Engineer: The target is a bacterial L-2-amino-thiazoline-4-carboxylic acid hydrolase: MGLEQKFKMLQMIYAGALTDFVLRMGKEGILEKVTLEKREEQMLNGKIRAAQFGIEKPEGVFLVLSDLFGCADWTVERNDEGIKAQATKCMLCAMAKKTGAQSPCNIFCLDPMEGMMRGLNPDIEFDVRETLWSGQKCTVNVTKKEPVNIRNLSNANLYY

The starting minibinder is: NDEEKEELLEILLEKADDAVFSDDEDDYDEYAKKAEEFEKAIDDDDDDEYRLLFYFFQSYISNLLERMYEALQ

Folding the sequences together gives this model.
């Protein structure tokens, strides 16, 4: 059996196992609680996780995970404001929807990626614009925090 | 033979992927036919690697795909 076939089988088994965990946690009424608890850990451990995956740049958070786990077809483009990541297919989301699970997106995808992103640079905004769970694609904008816009304050007569 | 099993496995993985992303019951039926064909191909052989991986794969993927398409009934 070739390594590529084994790798694909394991990627599909992984997505199926995560789907089963979401189903079971949802049935027991604990998915939201566990998601929030894991989010705290993911935000604390994000820098270490990025280092373990060899991720040094923001693009890598999406691209390295896409290559390794094979769930989604992430693409990333860079512009003046930061990066925009998009995915049009996600095996985990597809499996979860069709089995009647609750959303797997925060607990197993978005929160881990946000944690690593903030670990690389804590001064970013991780803006989830759309997900395949409720929309047509996954879209995440990662931008640098901007200073407070003083021009908006000047219309308020704060300096007179 | 090993080449035949590898070709069947490649097709099986493609059909599994198609079935995950499709709402069409025909795509599940195509997957199910290939899974049965592959299972027969490995039953006549003492190849533990194919047997172990297939039944592990079946415990997560085939059962999950079956549940996905039963909900469309």

Analyst: Every structure and every effect on binding discussed here comes from computation, not experiment.

Engineer: The first round swaps binder Phe54 to Pro in helix 3, where the phenylalanine only grazes target Met9. Would that make the binder better?

Analyst: Probably not; it looks worse, so Phe54 stays. The proline touches target Met1, but it lacks a backbone NH and likely disturbs the helix.

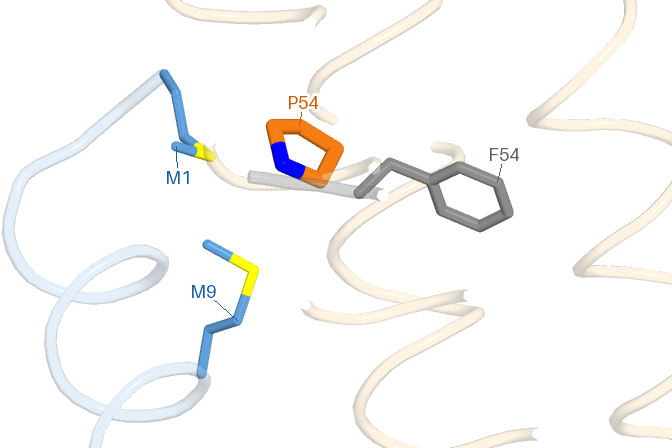
Phe54 to Pro near target Met1 and Met9, with the old side chain gray, the new one orange and target residues blue. The close-ups each come from a single predicted structure, whose polar contacts are dashed; only those that persist from model to model count as bonds in the text.

Engineer: Binder Phe21 rests against target Lys89, Cys90, Met91 and Ala94, and binder Phe57 against target Met9, Met12 and Ile13. Does pairing Phe21 to Asp with Phe57 to Tyr sacrifice binding strength?

Analyst: Yes, predicted strength falls sharply, and both are dropped. No reliable bound arrangement emerges. Each swap brings a polar group to a largely greasy patch, but their effects can't be separated.

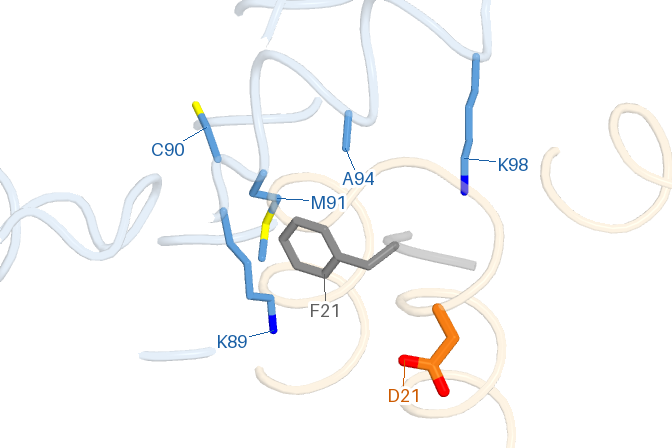
Phe21 to Asp, overlaid on the earlier pose, with target Lys89, Cys90, Met91 and Ala94.

Engineer: Binder Ala19, in helix 1, just brushes target Lys98. Characterise the binding outcome of Ala19 to Asn.

Analyst: Severely impaired binding is predicted, so alanine stays. The binder can't be placed with confidence. That faint contact doesn't explain it; perhaps the larger asparagine, a poorer helix former, upsets the fold.

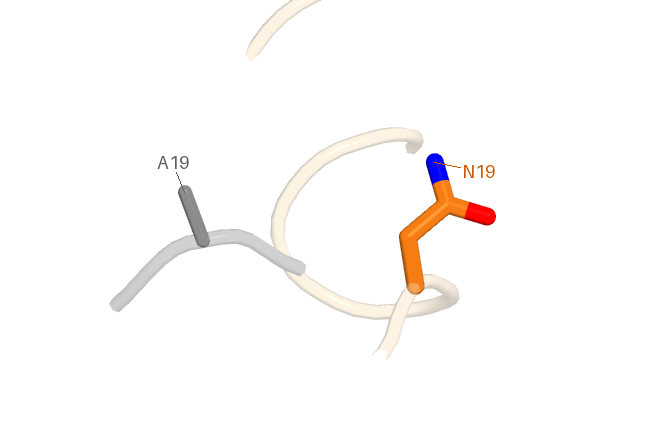
Ala19 to Asn, overlaid on the earlier pose, with no target residue close enough to draw.

Engineer: Binder Ala16 touches target Met12, while binder Phe21 covers the patch around target Met91. Would Ala16 to Gln with Phe21 to Leu make the binder better?

Analyst: Probably not; it looks far worse, and neither is kept. The binding position becomes uncertain. Glutamine may crowd a tight spot, leucine may cover too little, or both.

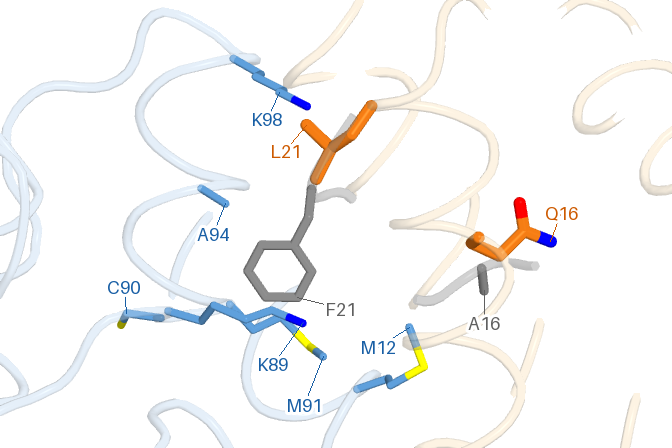
Phe21 to Leu and Ala16 to Gln, overlaid on the earlier pose, with target Met12, Met91 and Ala94.

Engineer: Binder Glu49, in helix 3, lies against target Lys6 and forms a salt bridge with it. Does Glu49 to Arg sacrifice binding strength?

Analyst: Yes, modelled strength drops, so glutamate stays. The arginine finds no lasting contact, plausibly because the lysine's positive charge repels it.

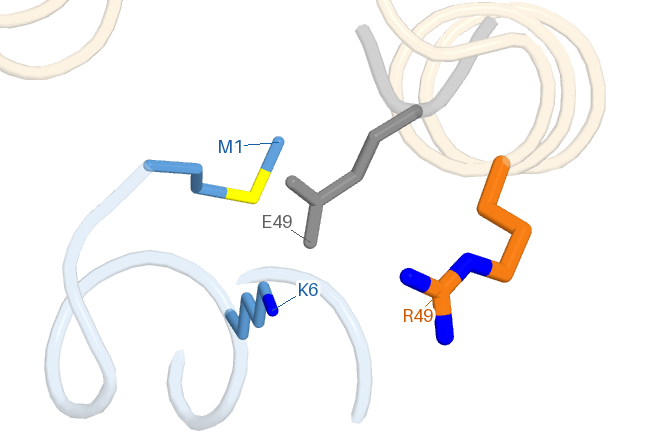
Glu49 to Arg beside target Met1 and Lys6.

Engineer: Binder Phe57 faces target Met9, Met12 and Ile13 from helix 3. Characterise the binding outcome of Phe57 to Trp.

Analyst: Improved binding is predicted, making this the best design so far. Tryptophan meets the same three residues, and its larger ring probably fills that hydrophobic surface more fully. Binder Glu10 also gains a hydrogen bond to target Gln5, and binder Tyr60 reaches target Gly16.

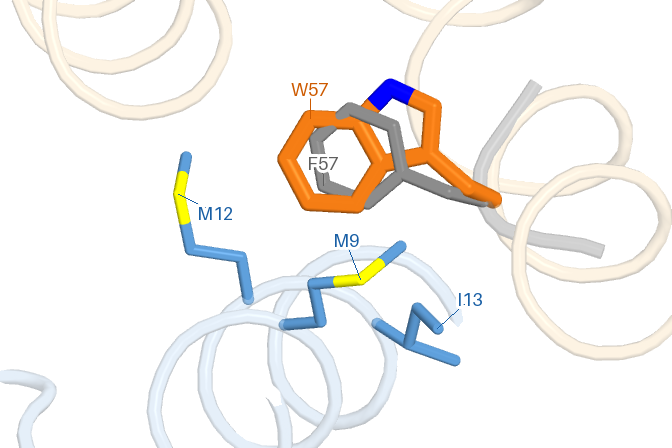
Phe57 to Trp with target Met9, Met12 and Ile13.

Engineer: Binder Ala71, near the end of helix 3, has no consistent target contact. Would Ala71 to Arg make the binder better?

Analyst: Probably, yes, and it carries forward. The arginine hydrogen-bonds to the backbone of target Lys98 and touches target Thr99, as binder Arg67 now does too. Its length seems to span a gap that alanine cannot.

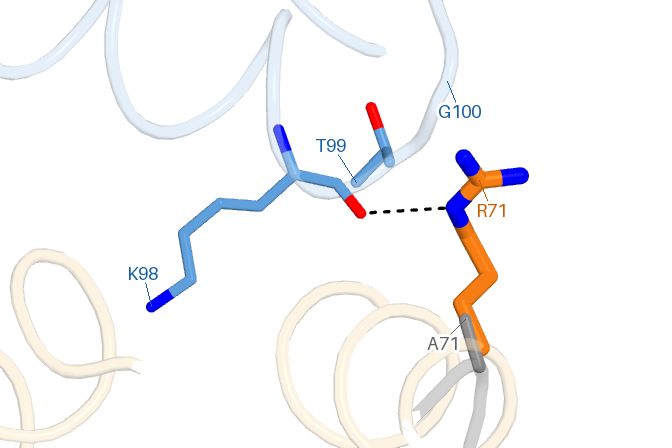
Ala71 to Arg with target Lys98, Thr99 and Gly100.

Engineer: Binder Leu9, in helix 1, nestles among target Met1, Gln5 and Met9. Does Leu9 to Asp sacrifice binding strength?

Analyst: Yes, a large loss is predicted, so leucine stays. Aspartate keeps target Met1 and Gln5 but loses Met9, and binder Glu6 loses its backbone hydrogen bond to target Gln5. A short, charged group likely suits the methionines poorly.

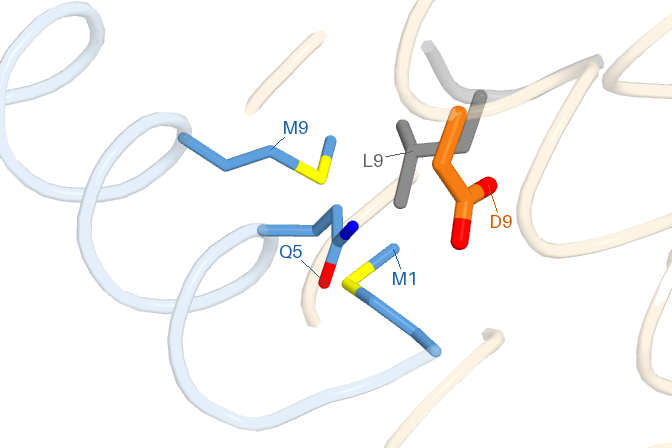
Leu9 to Asp among target Met1, Gln5 and Met9.

Engineer: A turn along, binder Leu13 contacts target Lys8 and Met9. Characterise the binding outcome of Leu13 to Lys.

Analyst: Greatly impaired binding is expected, and the swap is discarded. There is no trustworthy complex to inspect, but burying a positive charge beside target Lys8 is a plausible cause.

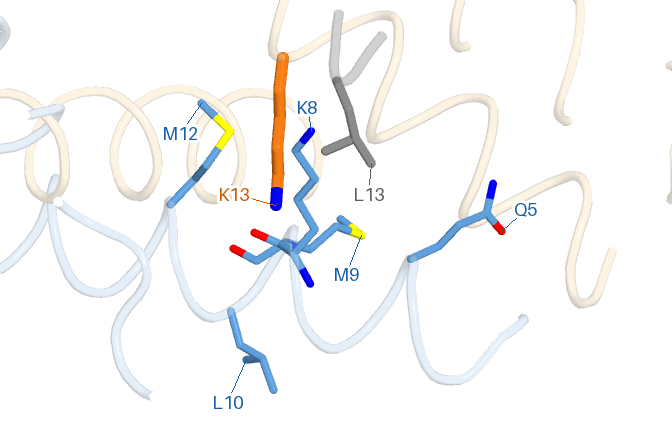
Leu13 to Lys, overlaid on the earlier pose, with target Gln5, Lys8, Met9 and Met12.

Engineer: Binder Glu49 still has its packing and salt bridge with target Lys6. Would Glu49 to Ala make the binder better?

Analyst: Probably not; it looks far worse, so glutamate remains. Alanine appears too short to reach the lysine, and a new contact between binder Leu53 and target Leu10 doesn't compensate.

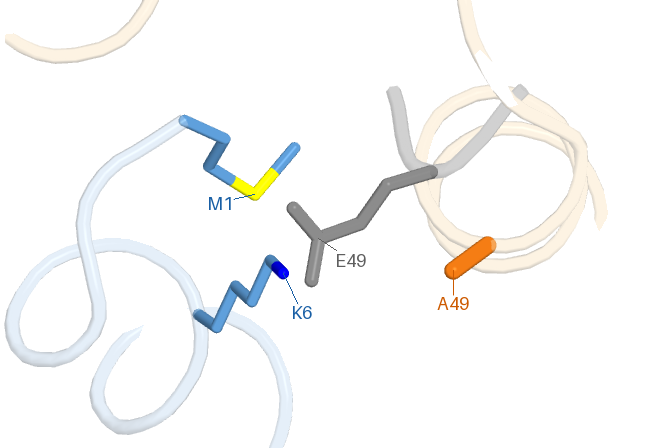
Glu49 to Ala beside target Met1 and Lys6.

Engineer: Binder Glu6 touches target Gln5 and makes a backbone hydrogen bond to it; binder Ile61 sits on target Met12 and Ile13. Does Glu6 to Lys with Ile61 to Val sacrifice binding strength?

Analyst: No, predicted strength improves, and both join the best design so far. The lysine keeps the hydrogen bond and leans on target Met1, while valine keeps both of isoleucine's partners. Nearby, binder Phe56 gains target Ile13, and binder Leu64 trades target Met95 for Gly16. The smaller valine may let the helix settle, though this round alone can't credit either swap.

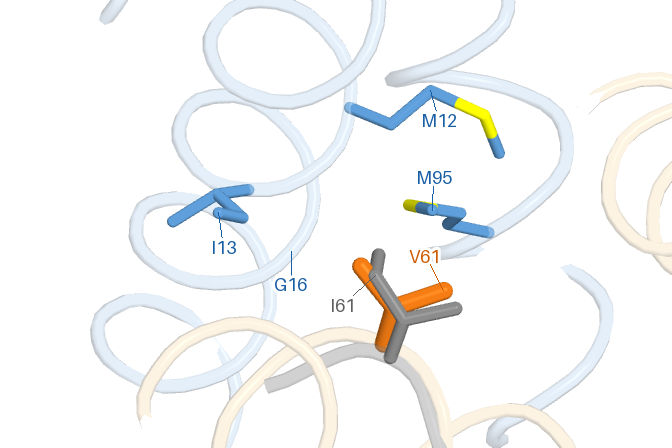
Ile61 to Val with target Met12, Ile13, Gly16 and Met95.

Engineer: Binder Leu64, in helix 3, now meets target Gly16, Thr19 and Thr99. Characterise the binding outcome of Leu64 to Asn.

Analyst: Essentially unchanged binding is predicted, so leucine stays. Asparagine touches both threonines and hydrogen-bonds to the backbone of target Gly16. Binder Arg67 gains a salt bridge with target Asp20, while leaving target Lys27 for the equally positive Arg24. The new polar bonds may offset lost hydrophobic contact.

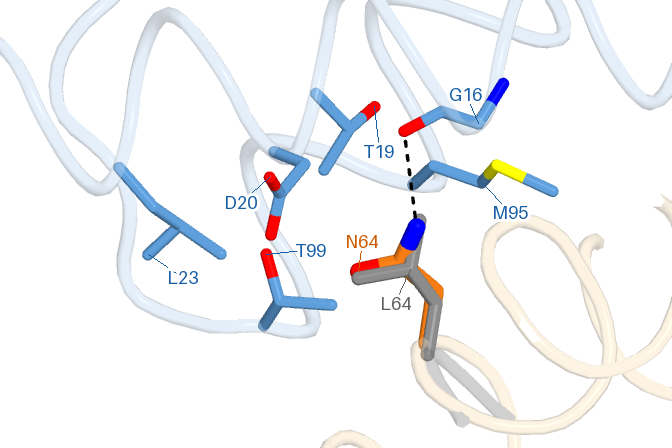
Leu64 to Asn with target Gly16, Thr19, Asp20 and Thr99.

Engineer: Binder Leu9 still sits among target Met1, Gln5 and Met9. Would Leu9 to Met make the binder better?

Analyst: Probably not; it looks worse, and leucine is retained. The methionine holds target Gln5 and Met9, but both it and binder Lys6 lose target Met1. Leucine's branched shape seems to matter as well as its greasiness.

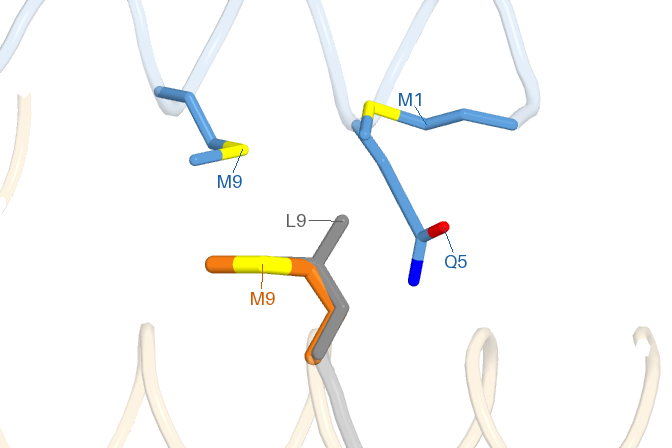
Leu9 to Met among target Met1, Gln5 and Met9.

Engineer: Binder Arg67, in helix 3, touches target Leu23 and Thr99, hydrogen-bonds to that threonine's backbone, and sits near positive target Lys27. Does Arg67 to Lys sacrifice binding strength?

Analyst: No, computed strength is about preserved, and arginine stays. Lysine keeps the packing and the like-charged neighbour without the hydrogen bond, suggesting that bond adds little.

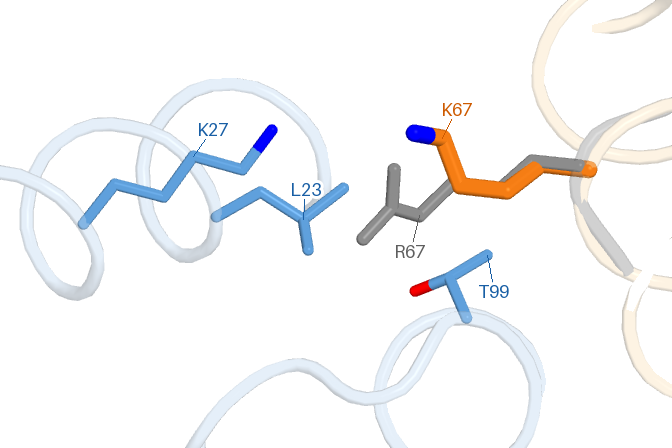
Arg67 to Lys with target Leu23, Lys27 and Thr99.

Engineer: Binder Arg71 bonds to the backbone of target Lys98 and rests on target Thr99. Characterise the binding outcome of Arg71 to Leu.

Analyst: Roughly unchanged binding is expected, so arginine remains. Leucine gives up the hydrogen bond but still touches the threonine. Reaching that residue may be what gives arginine its advantage over alanine.

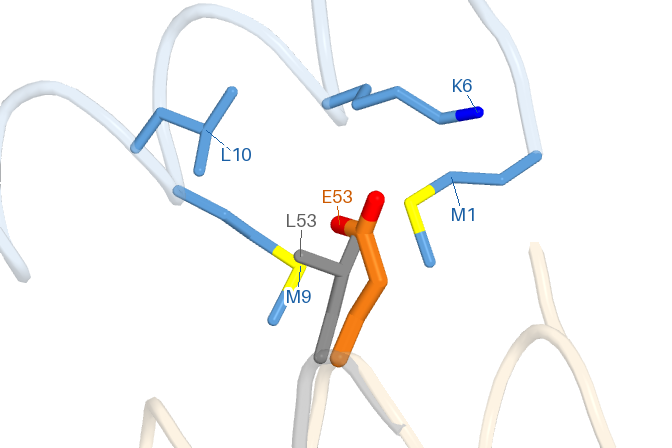
Leu53 to Glu with target Met1, Lys6, Met9 and Leu10.

Engineer: That Arg71 round comes just after another on the same design, Leu53 to Glu. Binder Leu53, in helix 3, touches target Met1, Lys6, Met9 and Leu10. Would that swap make the binder better?

Analyst: Probably not; it looks worse. Glutamate forms a salt bridge with target Lys6 and keeps Met1, but loses Met9 and Leu10, while binder Phe56 slips off target Ile13. The charge pair apparently can't repay the lost hydrophobic packing. Binder Leu53 and Arg71 therefore both carry forward.

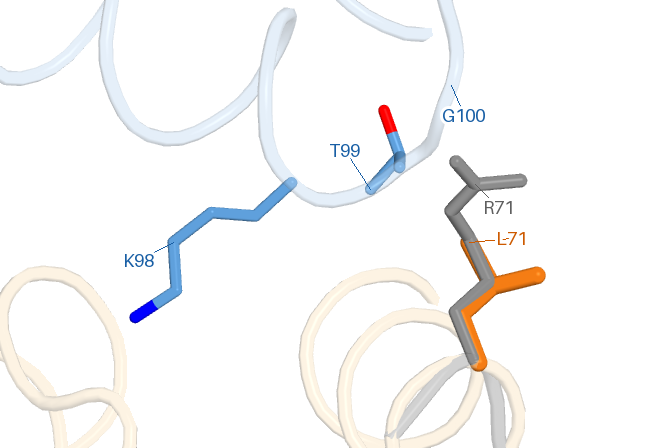
Arg71 to Leu with target Lys98, Thr99 and Gly100.

Engineer: Back at binder Glu49, which lies along target Lys6 and pairs with its charge, does Glu49 to Met sacrifice binding strength?

Analyst: No, predicted strength is about preserved, though glutamate stays. Methionine lies along the lysine without a salt bridge, and binder Tyr50 gains a hydrogen bond to the backbone of target Met1. Since alanine and arginine both lose the lysine, keeping contact seems to matter more than carrying a negative charge.

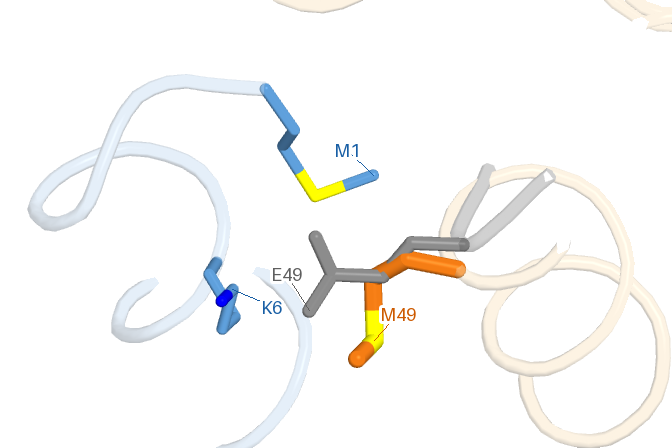
Glu49 to Met beside target Met1 and Lys6.

Engineer: Binder Lys6 touches target Met1 and makes a backbone hydrogen bond to target Gln5. Characterise the binding outcome of reverting Lys6 to Glu.

Analyst: Binding is modelled as about unchanged, so lysine stays. Glutamate keeps the backbone bond and rests on target Gln5 instead. This points to Ile61 to Val as the source of the earlier paired gain.

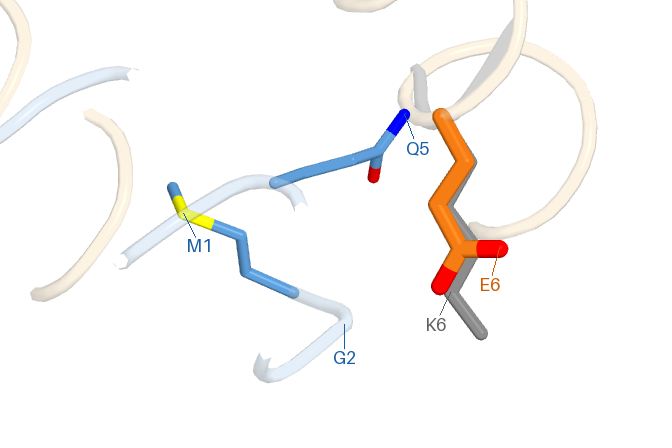
Binder Lys6 to Glu with target Met1, Gly2 and Gln5.

Engineer: Binder Glu49 pairs with target Lys6, and binder Arg67 contacts target Leu23 and Thr99. Would Glu49 to Arg with Arg67 to Asn make the binder better?

Analyst: Probably not; it looks far worse, and neither is kept. Both new residues lose steady contact with the target. Binder Val20 also loses its backbone bond to target Lys98, and binder Met68 leaves target Thr99. Glu49 to Arg is harmful alone in the starting design; the asparagine may add to that, but isn't isolated.

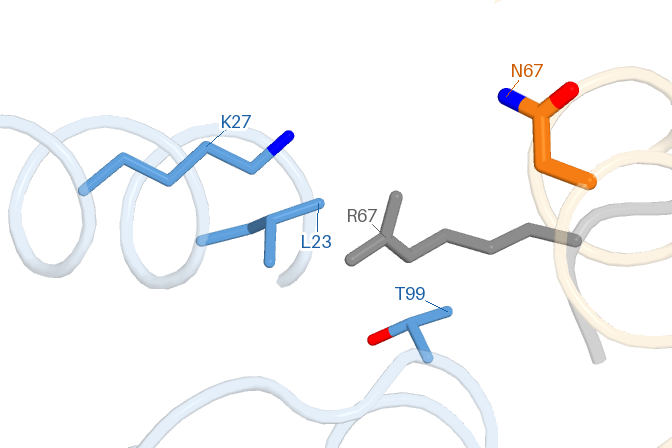
Arg67 to Asn with target Leu23, Lys27 and Thr99.

Engineer: Which design is best overall?

Analyst: The one carrying Phe57 to Trp, Ala71 to Arg, Glu6 to Lys and Ile61 to Val, predicted to bind far better than the start: NDEEKKELLEILLEKADDAVFSDDEDDYDEYAKKAEEFEKAIDDDDDDEYRLLFYFWQSYVSNLLERMYERLQ

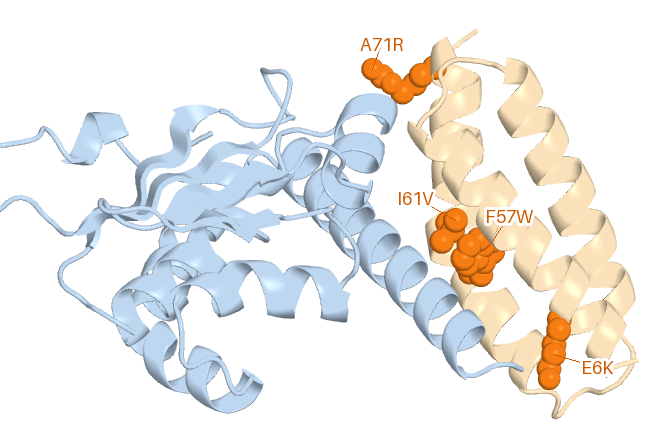
The final complex, target pale blue and binder pale orange, with side chains that differ from the start as orange spheres.

Engineer: What does this target want from a binder?

Analyst: The predictions favor well-fitted hydrophobic side chains over target Met1, Met9, Met12 and Ile13: leucines at binder positions 9, 13 and 53, tryptophan at 57 and the compact valine at 61. At the edges, they favor glutamate or methionine at binder 49 to reach target Lys6, and arginine or leucine at binder 71 to reach target Thr99. Binder positions 6, 64 and 67 tolerate some change.

They also favor keeping binder Ala19 and, less certainly because they change only in pairs, Ala16 and Phe21. They disfavor proline at binder 54, alanine or arginine at 49, and charged replacements for the three leucines facing target Met9, even when a salt bridge is on offer.